Client: The target is a helix-turn-helix domain-containing protein from Oscillospiraceae: MNVNMLKGKIKENDMTQEDVANKIGLSLSRFNAKLNETGGAEFSLGEVRSMKKLFKLQPEQVDQIFFT

My starting nanobody, numbered sequentially along the chain, is: QVQLQESGGGTVQPGGSLKLSCSAAPEPGLTVKMMGWFRQAPGQEREFVAGIIPILDVMYYADSVKGRFTISRDNAMNAVYLQMNSVKAEDTAVYYCAASTRVRRIRRPESYSYWGQGTQVTVSS

This is the structural model for those sequences.
């Protein structure tokens, strides 16, 4: 996962990490664990889908952020 | 195991159209999460053509086929299609359907654990 691109999208949308966590159904703690890949934590495909919708990501951006 | 079967290959004139189909039959407990089309011409490595991650509603294409080819799926995820329009001589190849139960680098053949046997597409005058 490209963490810096994801953080950039959050900032571009004038949101905090807590705002995004709430929108996609995670606590801030769980969101941060997945963002930092703590203990191998990863976003689910459902959570990726929610962020695609929230940030209006194009297919190439989904690939570059989540699957590189 | 996921069984894949391609169909729809054949001979087509340049500028013509052809539709390829791939049926997927996963064993119980397996869920196909991404599917792709690859092609191989004689003396060449397999190259990515198109791929789909249905749950994300995203489709990906090689630059050489963008605007000419379209990947799609049926509602039950039992079949994936490749609509080939405005075909060119360089599209002549064996076309392979591929599937994975994990979402990884969709453009890489190494990301796919299950492969069909291939279907020949020949573009000739």
């Amino acid at each position: 996962m490209n963490v810096n691109m994801l953080k950039g999208k959050i900032k571009e949308n004038d949101m905090t990490q807590e705002d995004v966590a709430n929108k996609i159904g995670l606590s801030l703690s769980r969101f941060n664990a997945k963002l930092n890949e703590t203990g191998g934590a990863e976003f689910s495909l459902g959570e990726v889908r929610s962020m695609k919708k929230l940030f209006k990501l194009q297919p190439e951006q989904v690939d570059q952020i989540f699957f590189t | 195991q996921v069984q894949l079967q391609e169909s729809g290959g054949g001979t087509v004139q340049p500028g013509g159209s052809l539709k390829l189909s791939c049926s997927a039959a996963p064993e119980p407990g397996l869920t196909v999460k991404m599917m792709g089309w690859f092609r191989q011409a004689p003396g060449q490595e397999r190259e990515f053509v198109a791929g789909i991650i249905p749950i994300l509603d995203v489709m990906y294409y090689a630059d050489s086929v963008k605007g000419r080819f379209t990947i799609s799926r049926d509602n039950a995820m039992n079949a994936v299609y490749l609509q080939m329009n405005s075909v060119k001589a360089e599209d002549t190849a064996v076309y392979y359907c591929a599937a994975s139960t994990r979402v990884r680098r969709i453009r890489r053949p190494e990301s796919y654990s299950y492969w069909g046997q291939g279907t020949q597409v020949t573009v000739s005058s």

Consultant: All the structures and binding outcomes here come from prediction rather than measurement.

Client: How does binding shift, if at all, with p.Asp57Tyr and p.Tyr60Met in CDR2?

Consultant: It is predicted to shift downward. Tyr57 gains packing and a hydrogen bond with target Arg49. Met60 still lies against target Pro59 and Asp63 and adds Glu60, but it lacks tyrosine's hydrogen bond to the Pro59 backbone. Binder Ile53 also leaves target Phe67. The losses may outweigh the gains, though neither substitution can be singled out. The starting design remains the reference.

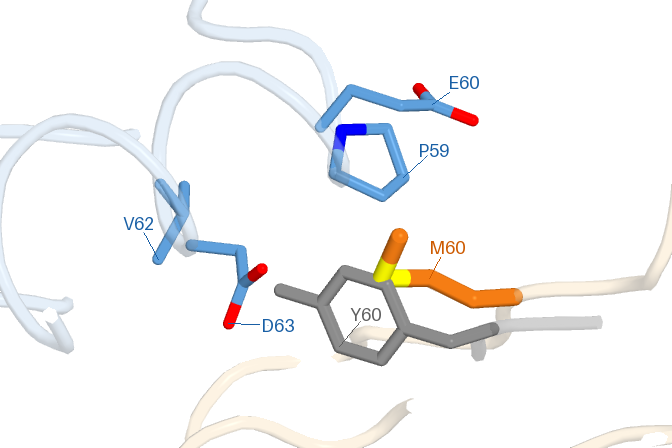
The p.Tyr60Met site beside target Pro59, Glu60, Val62 and Asp63, with the old side chain gray, the new one orange and target residues blue. These views use one predicted model apiece and draw its polar contacts as dashes; some don't hold up in repeat predictions, and the text doesn't count them.

Client: Is p.Arg104Ile in CDR3 harmful or helpful to the complex?

Consultant: Helpful, in the prediction. Arginine only grazes target Phe67, and isoleucine only grazes Phe67 and Thr68, but neighboring binder Arg105 gains a backbone-to-backbone hydrogen bond with Phe67. A branched, less flexible residue may hold the loop in shape for that bond. This mutant becomes the reference.

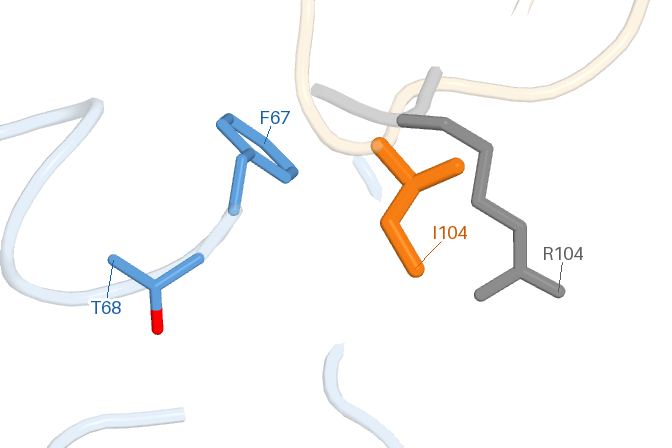
The p.Arg104Ile site near target Phe67 and Thr68.

Client: What consequence does p.Ile55Phe in CDR2 have for binding?

Consultant: Essentially none is predicted. The ring keeps isoleucine's contact with target Leu45 and extends to Gly46 and Arg49, while binder Arg105 settles against target Thr68. There seems to be room for a larger hydrophobic group but no reward for it, so Ile55 stays.

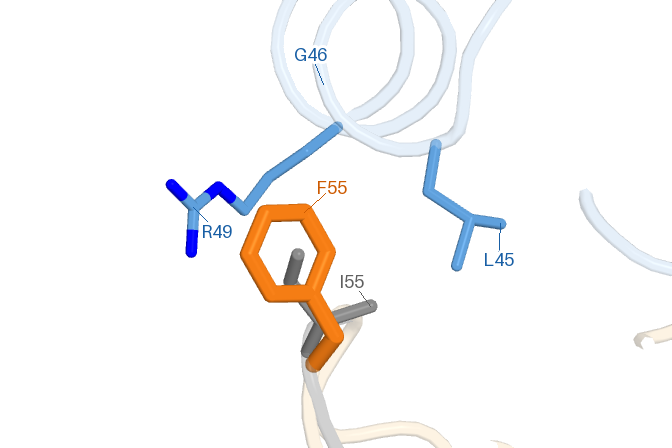
The p.Ile55Phe site with target Leu45, Gly46 and Arg49.

Client: Where does a mutant with p.Lys33Arg in CDR1 and p.Thr101Glu in CDR3 land relative to the reference?

Consultant: Above it, as modelled. Arg33 rests on target Leu45 just as lysine does, and position 101 makes no lasting target contact with either side chain. The addition is binder Arg105 packing against target Thr68. The effect may be indirect, and I cannot divide the credit. Both substitutions carry forward.

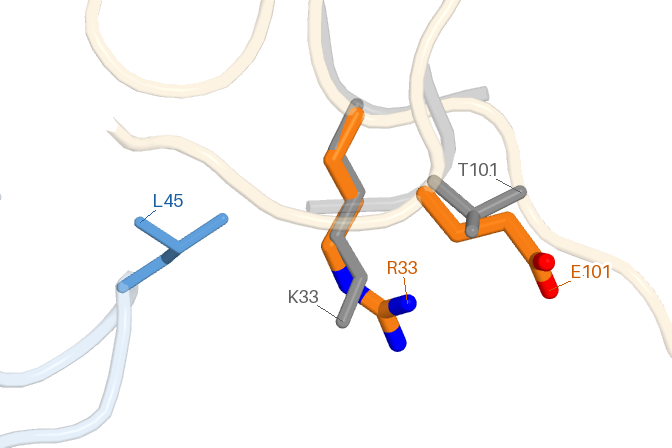
The p.Lys33Arg and p.Thr101Glu substitutions, shown with target Leu45.

Client: How would you describe the impact of then making p.Arg33Asn?

Consultant: Most likely positive, going by the prediction. Both side chains touch target Leu45, so the contacts don't explain the gain. A short, neutral residue might suit that hydrophobic neighbor better than a long, charged one. Asn33 joins the reference.

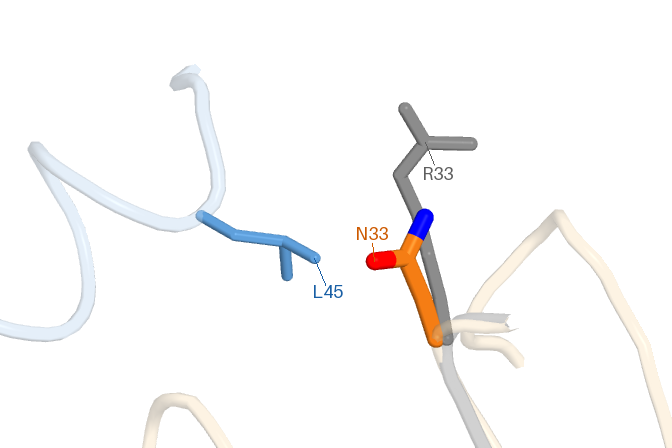
The p.Arg33Asn site next to target Leu45.

Client: Does binding move with p.Met59Pro in CDR2?

Consultant: The predicted shift is sharply downward. Either residue merely brushes target Pro59, yet binder Leu56 loses target Leu45, and binder Ile104, which packs against target Phe67 in the reference, loses that contact. Proline restricts the backbone and has no amide hydrogen to donate, so it probably distorts the strand supporting the interface. Met59 stays.

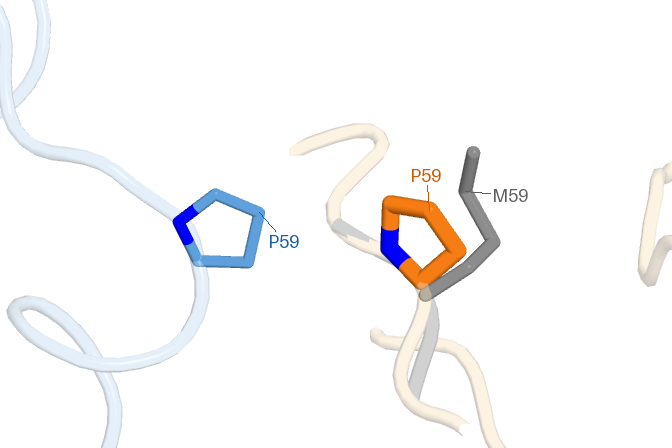
The p.Met59Pro site near target Pro59.

Client: Are p.Arg102His and p.Val103Leu, together in CDR3, harmful or helpful?

Consultant: Very harmful, according to the model. Histidine gives up arginine's salt bridge to target Glu42. Leu103 keeps valine's partners, target Leu45 and Phe67, but binder Leu56 comes off Leu45 and Ile104 comes off Phe67. The longer leucine may crowd its neighbors, although this mutant cannot separate that from the change at 102. Neither is kept.

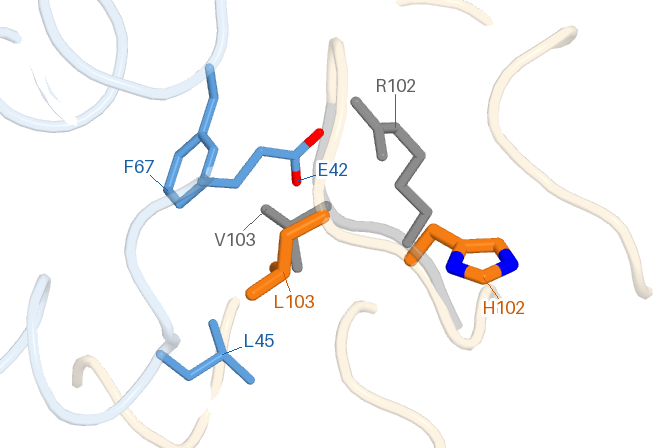
The p.Arg102His and p.Val103Leu sites with target Glu42, Leu45 and Phe67.

Client: What happens to binding with p.Ile55Leu plus p.Ile104Arg?

Consultant: Predicted binding becomes weaker. Leu55 sits on target Leu45 as isoleucine does, whereas Arg104 reduces the packing on target Phe67 to a glancing touch. I suspect position 104, since this reverses an earlier favorable substitution. The reference stands.

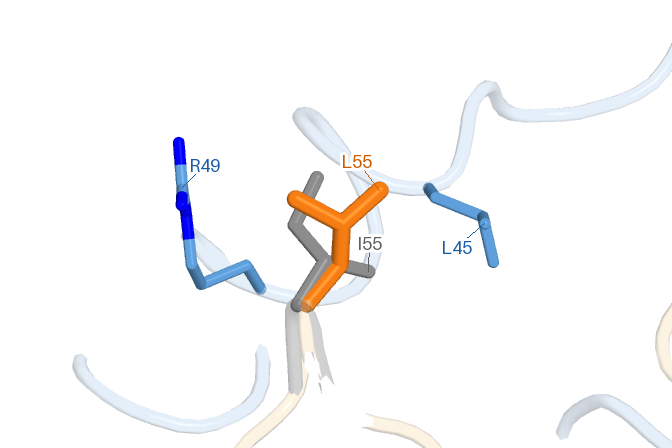
The p.Ile55Leu site with target Leu45 and Arg49.

Client: Where does p.Tyr60Lys land against the reference?

Consultant: Far below it in the prediction. Lysine forms a salt bridge with target Asp63 and a hydrogen bond to the Phe67 backbone, but it abandons Pro59, and the nanobody shifts position. Binder Val58 slides from target Lys52 and Pro59 to Val62 and Asp63, and binder Arg102 loses target Glu42. The new charge pair apparently cannot replace tyrosine's hold on Pro59, so Tyr60 stays.

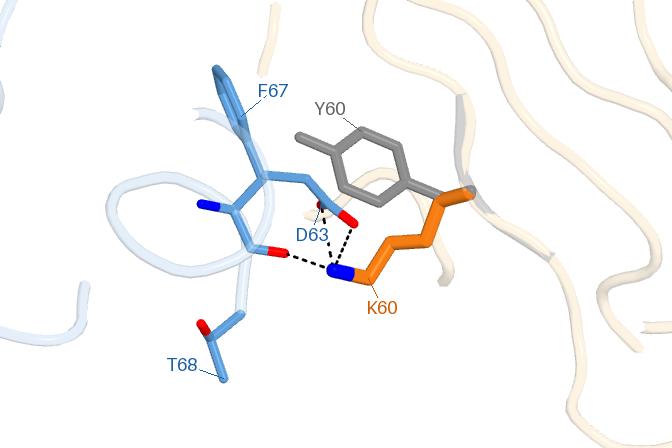
The p.Tyr60Lys site with target Asp63, Phe67 and Thr68, the old binder overlaid on the new pose.

Client: What is the impact of p.Glu101Thr with p.Ile104Thr?

Consultant: Most likely negative, as computed. Position 101 still has no stable target contact, and Thr104 hardly reaches target Phe67. Binder Arg105 loses its backbone bond to Phe67, and Arg102 its salt bridge to target Glu42. Threonine is branched like isoleucine but smaller and polar, which may suit an aromatic partner poorly. The change at 101 could also contribute, and both are dropped.

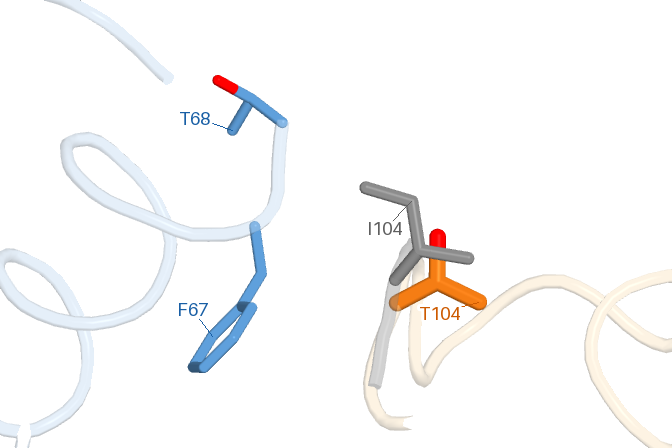
The p.Ile104Thr site near target Phe67 and Thr68.

Client: Which way, if any, does binding shift with p.Val103Trp and p.Arg105Leu?

Consultant: Steeply downward, the model suggests. Tryptophan adds target Val48 to valine's Leu45 and Phe67, but Leu105 lacks the backbone bond to Phe67 and the packing on Thr68. Binder Leu56 and Ile104 lose Phe67, and Arg102 loses target Glu42. New contacts from binder Tyr60 to Phe67 and Arg107 to target Asp63 don't compensate. The bulky ring may wedge its neighbors away, though either substitution could be responsible. Neither carries forward.

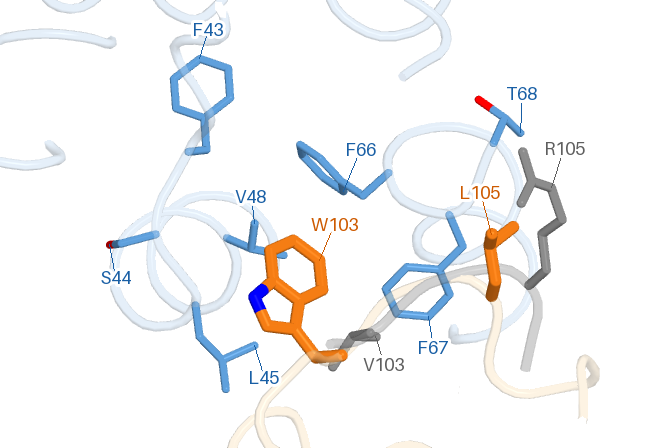
The p.Val103Trp and p.Arg105Leu sites with target residues including Leu45, Val48, Phe67 and Thr68.

Client: Does p.Arg102Lys harm or help the complex?

Consultant: Neither; it is predicted to be roughly neutral. Lysine keeps the positive charge but not the salt bridge to target Glu42, so that bridge appears dispensable. This points more toward Leu103 in the earlier double mutant, although histidine at 102 is untested alone. Arg102 stays.

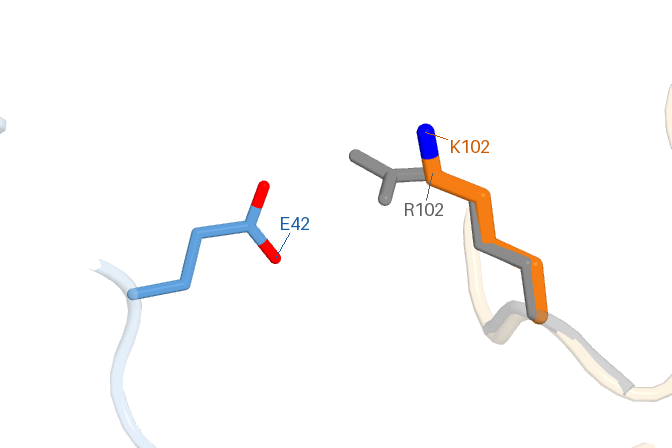
The p.Arg102Lys site with target Glu42.

Client: What consequence does p.Leu56Asn in CDR2 have?

Consultant: Predicted binding becomes much weaker. Leucine nestles among target Leu45, Val48, Arg49 and Phe67, whereas with asparagine the model finds no reliable placement for the nanobody. The two are similar in size, so the likely problem is burying a polar amide in a largely hydrophobic patch. Leu56 is retained.

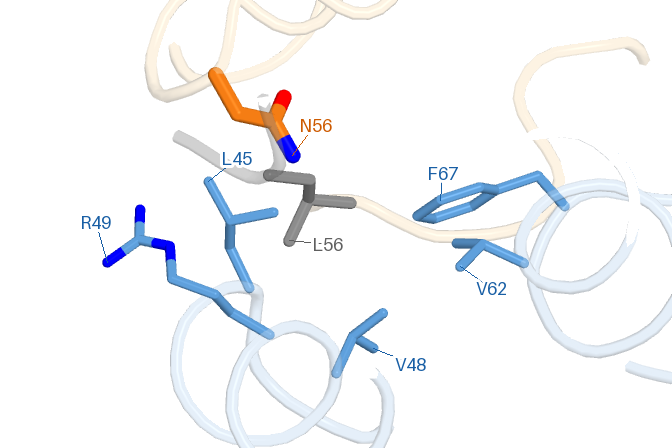
The p.Leu56Asn site with target Leu45, Val48, Arg49, Val62 and Phe67.

Client: Where does p.Ile55Leu with p.Arg108Asp in CDR3 land?

Consultant: On par with the reference, as modelled. Leu55 preserves the contact with target Leu45, and position 108 has no persistent target partner with either charge. Binder Arg107 gains a salt bridge to target Asp63 without evident benefit. The reference is unchanged.

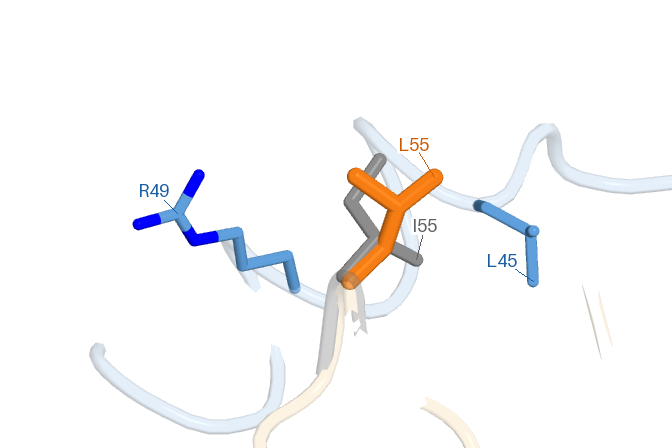
The p.Ile55Leu site beside target Leu45 and Arg49.

Client: How would you describe the impact of p.Val103Ser?

Consultant: The prediction is strongly negative. Valine spans target Leu45 and Phe67, while serine reaches only Phe67, and binder Ile104 loses its packing there. Binder Arg107 again pairs with target Asp63, which fails to make up the loss. Serine is probably too small and polar to join these two hydrophobic side chains. Val103 stays.

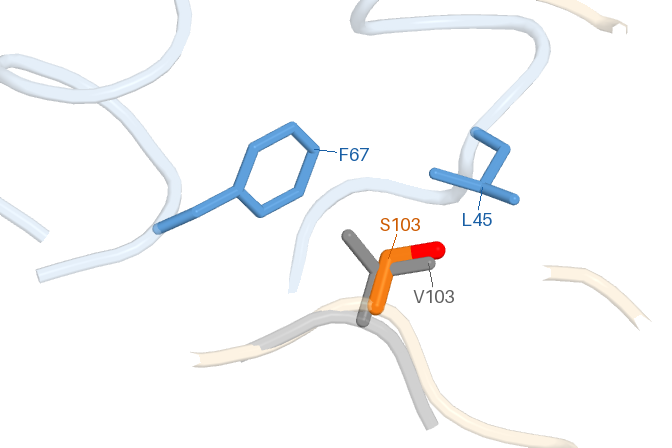
The p.Val103Ser site with target Leu45 and Phe67.

Client: How does binding shift, if at all, with p.Tyr60Ser?

Consultant: It is predicted to fall steeply. Serine hydrogen-bonds to target Asp63 but loses both the packing and the backbone bond at Pro59. Binder Val58 again moves from target Lys52 and Pro59 to Val62 and Asp63, and binder Ile106 replaces Ile104 against target Phe67. A hydroxyl alone seems insufficient without the ring that gives it reach. Tyr60 is kept.

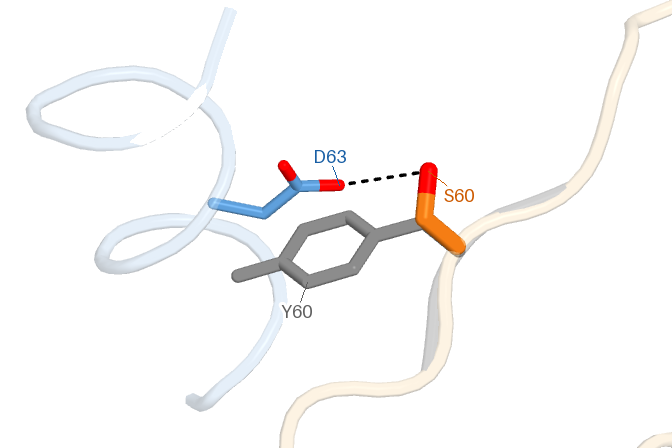
The p.Tyr60Ser site with target Asp63, the old binder overlaid on the new pose.

Client: Is p.Ile104Leu harmful or helpful?

Consultant: Harmful, in the prediction. Leucine only skims target Phe67, and binder Arg105 loses its backbone bond to that residue. Leucine matches isoleucine in size and hydrophobic character but branches farther from the backbone, so shape appears to matter here. Ile104 stays.

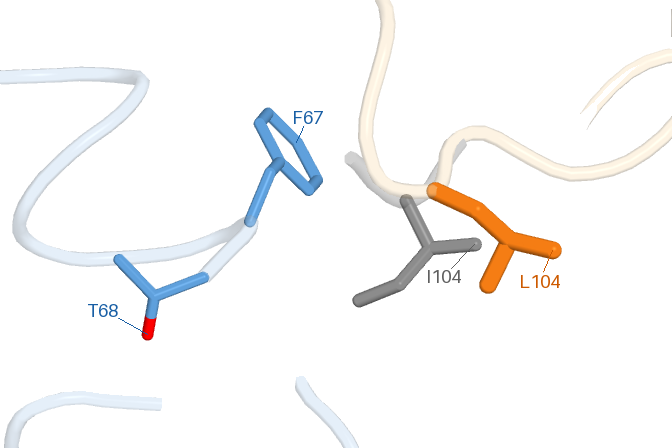
The p.Ile104Leu site near target Phe67 and Thr68.

Client: What consequence does p.Ile55Leu have on its own?

Consultant: Predicted binding is essentially unchanged, and Ile55 stays. Either isomer packs against target Leu45. That supports attributing the decline in the p.Ile55Leu and p.Ile104Arg mutant to the arginine.

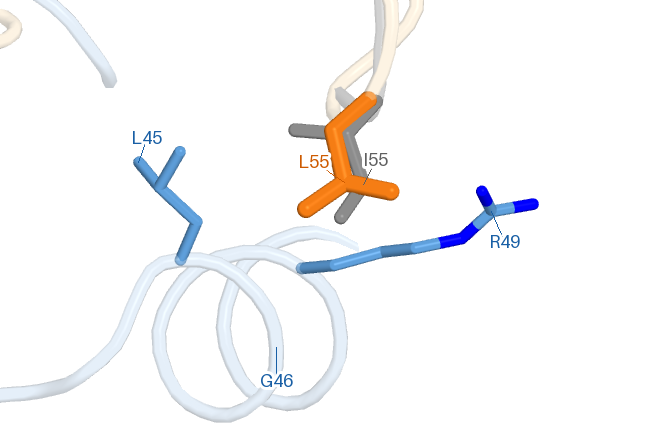
The p.Ile55Leu site with target Leu45, Gly46 and Arg49.

Client: Which design is best overall?

Consultant: The one carrying p.Lys33Asn, p.Thr101Glu and p.Arg104Ile. It is predicted to bind far better than the start, with a confidently modelled interface. Its sequence is: QVQLQESGGGTVQPGGSLKLSCSAAPEPGLTVNMMGWFRQAPGQEREFVAGIIPILDVMYYADSVKGRFTISRDNAMNAVYLQMNSVKAEDTAVYYCAASERVIRIRRPESYSYWGQGTQVTVSS

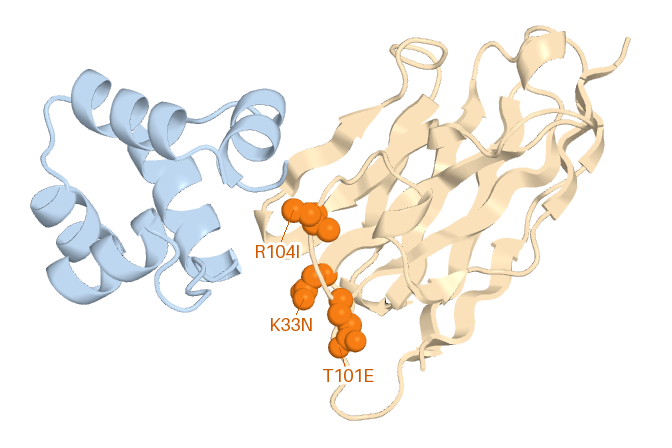
The whole final complex, with the target pale blue, the binder pale orange and side chains that differ from the start as orange spheres.

Client: What does this target want from a binder?

Consultant: The predictions favor closely fitted hydrophobic cover over target Leu45, Val48 and Phe67, chiefly from binder Leu56 and compact Val103, with Ile53 also on Phe67. They favor isoleucine at binder 104, hydrophobic and branched near the backbone, alongside Arg105's backbone bond to Phe67. At target Pro59, they favor binder Tyr60 for both packing and hydrogen bonding, with Val58 beside it.

Binder position 33 does better with asparagine than arginine, while Glu101's own contribution is unresolved. Position 55 accepts isoleucine, leucine or phenylalanine, and 102 accepts arginine or lysine.

The predictions argue against polar residues at binder 56 or 103, proline at 59 and, less certainly, extra bulk at 103. They also disfavor trading Tyr60's hold on target Pro59 for a polar contact with Asp63.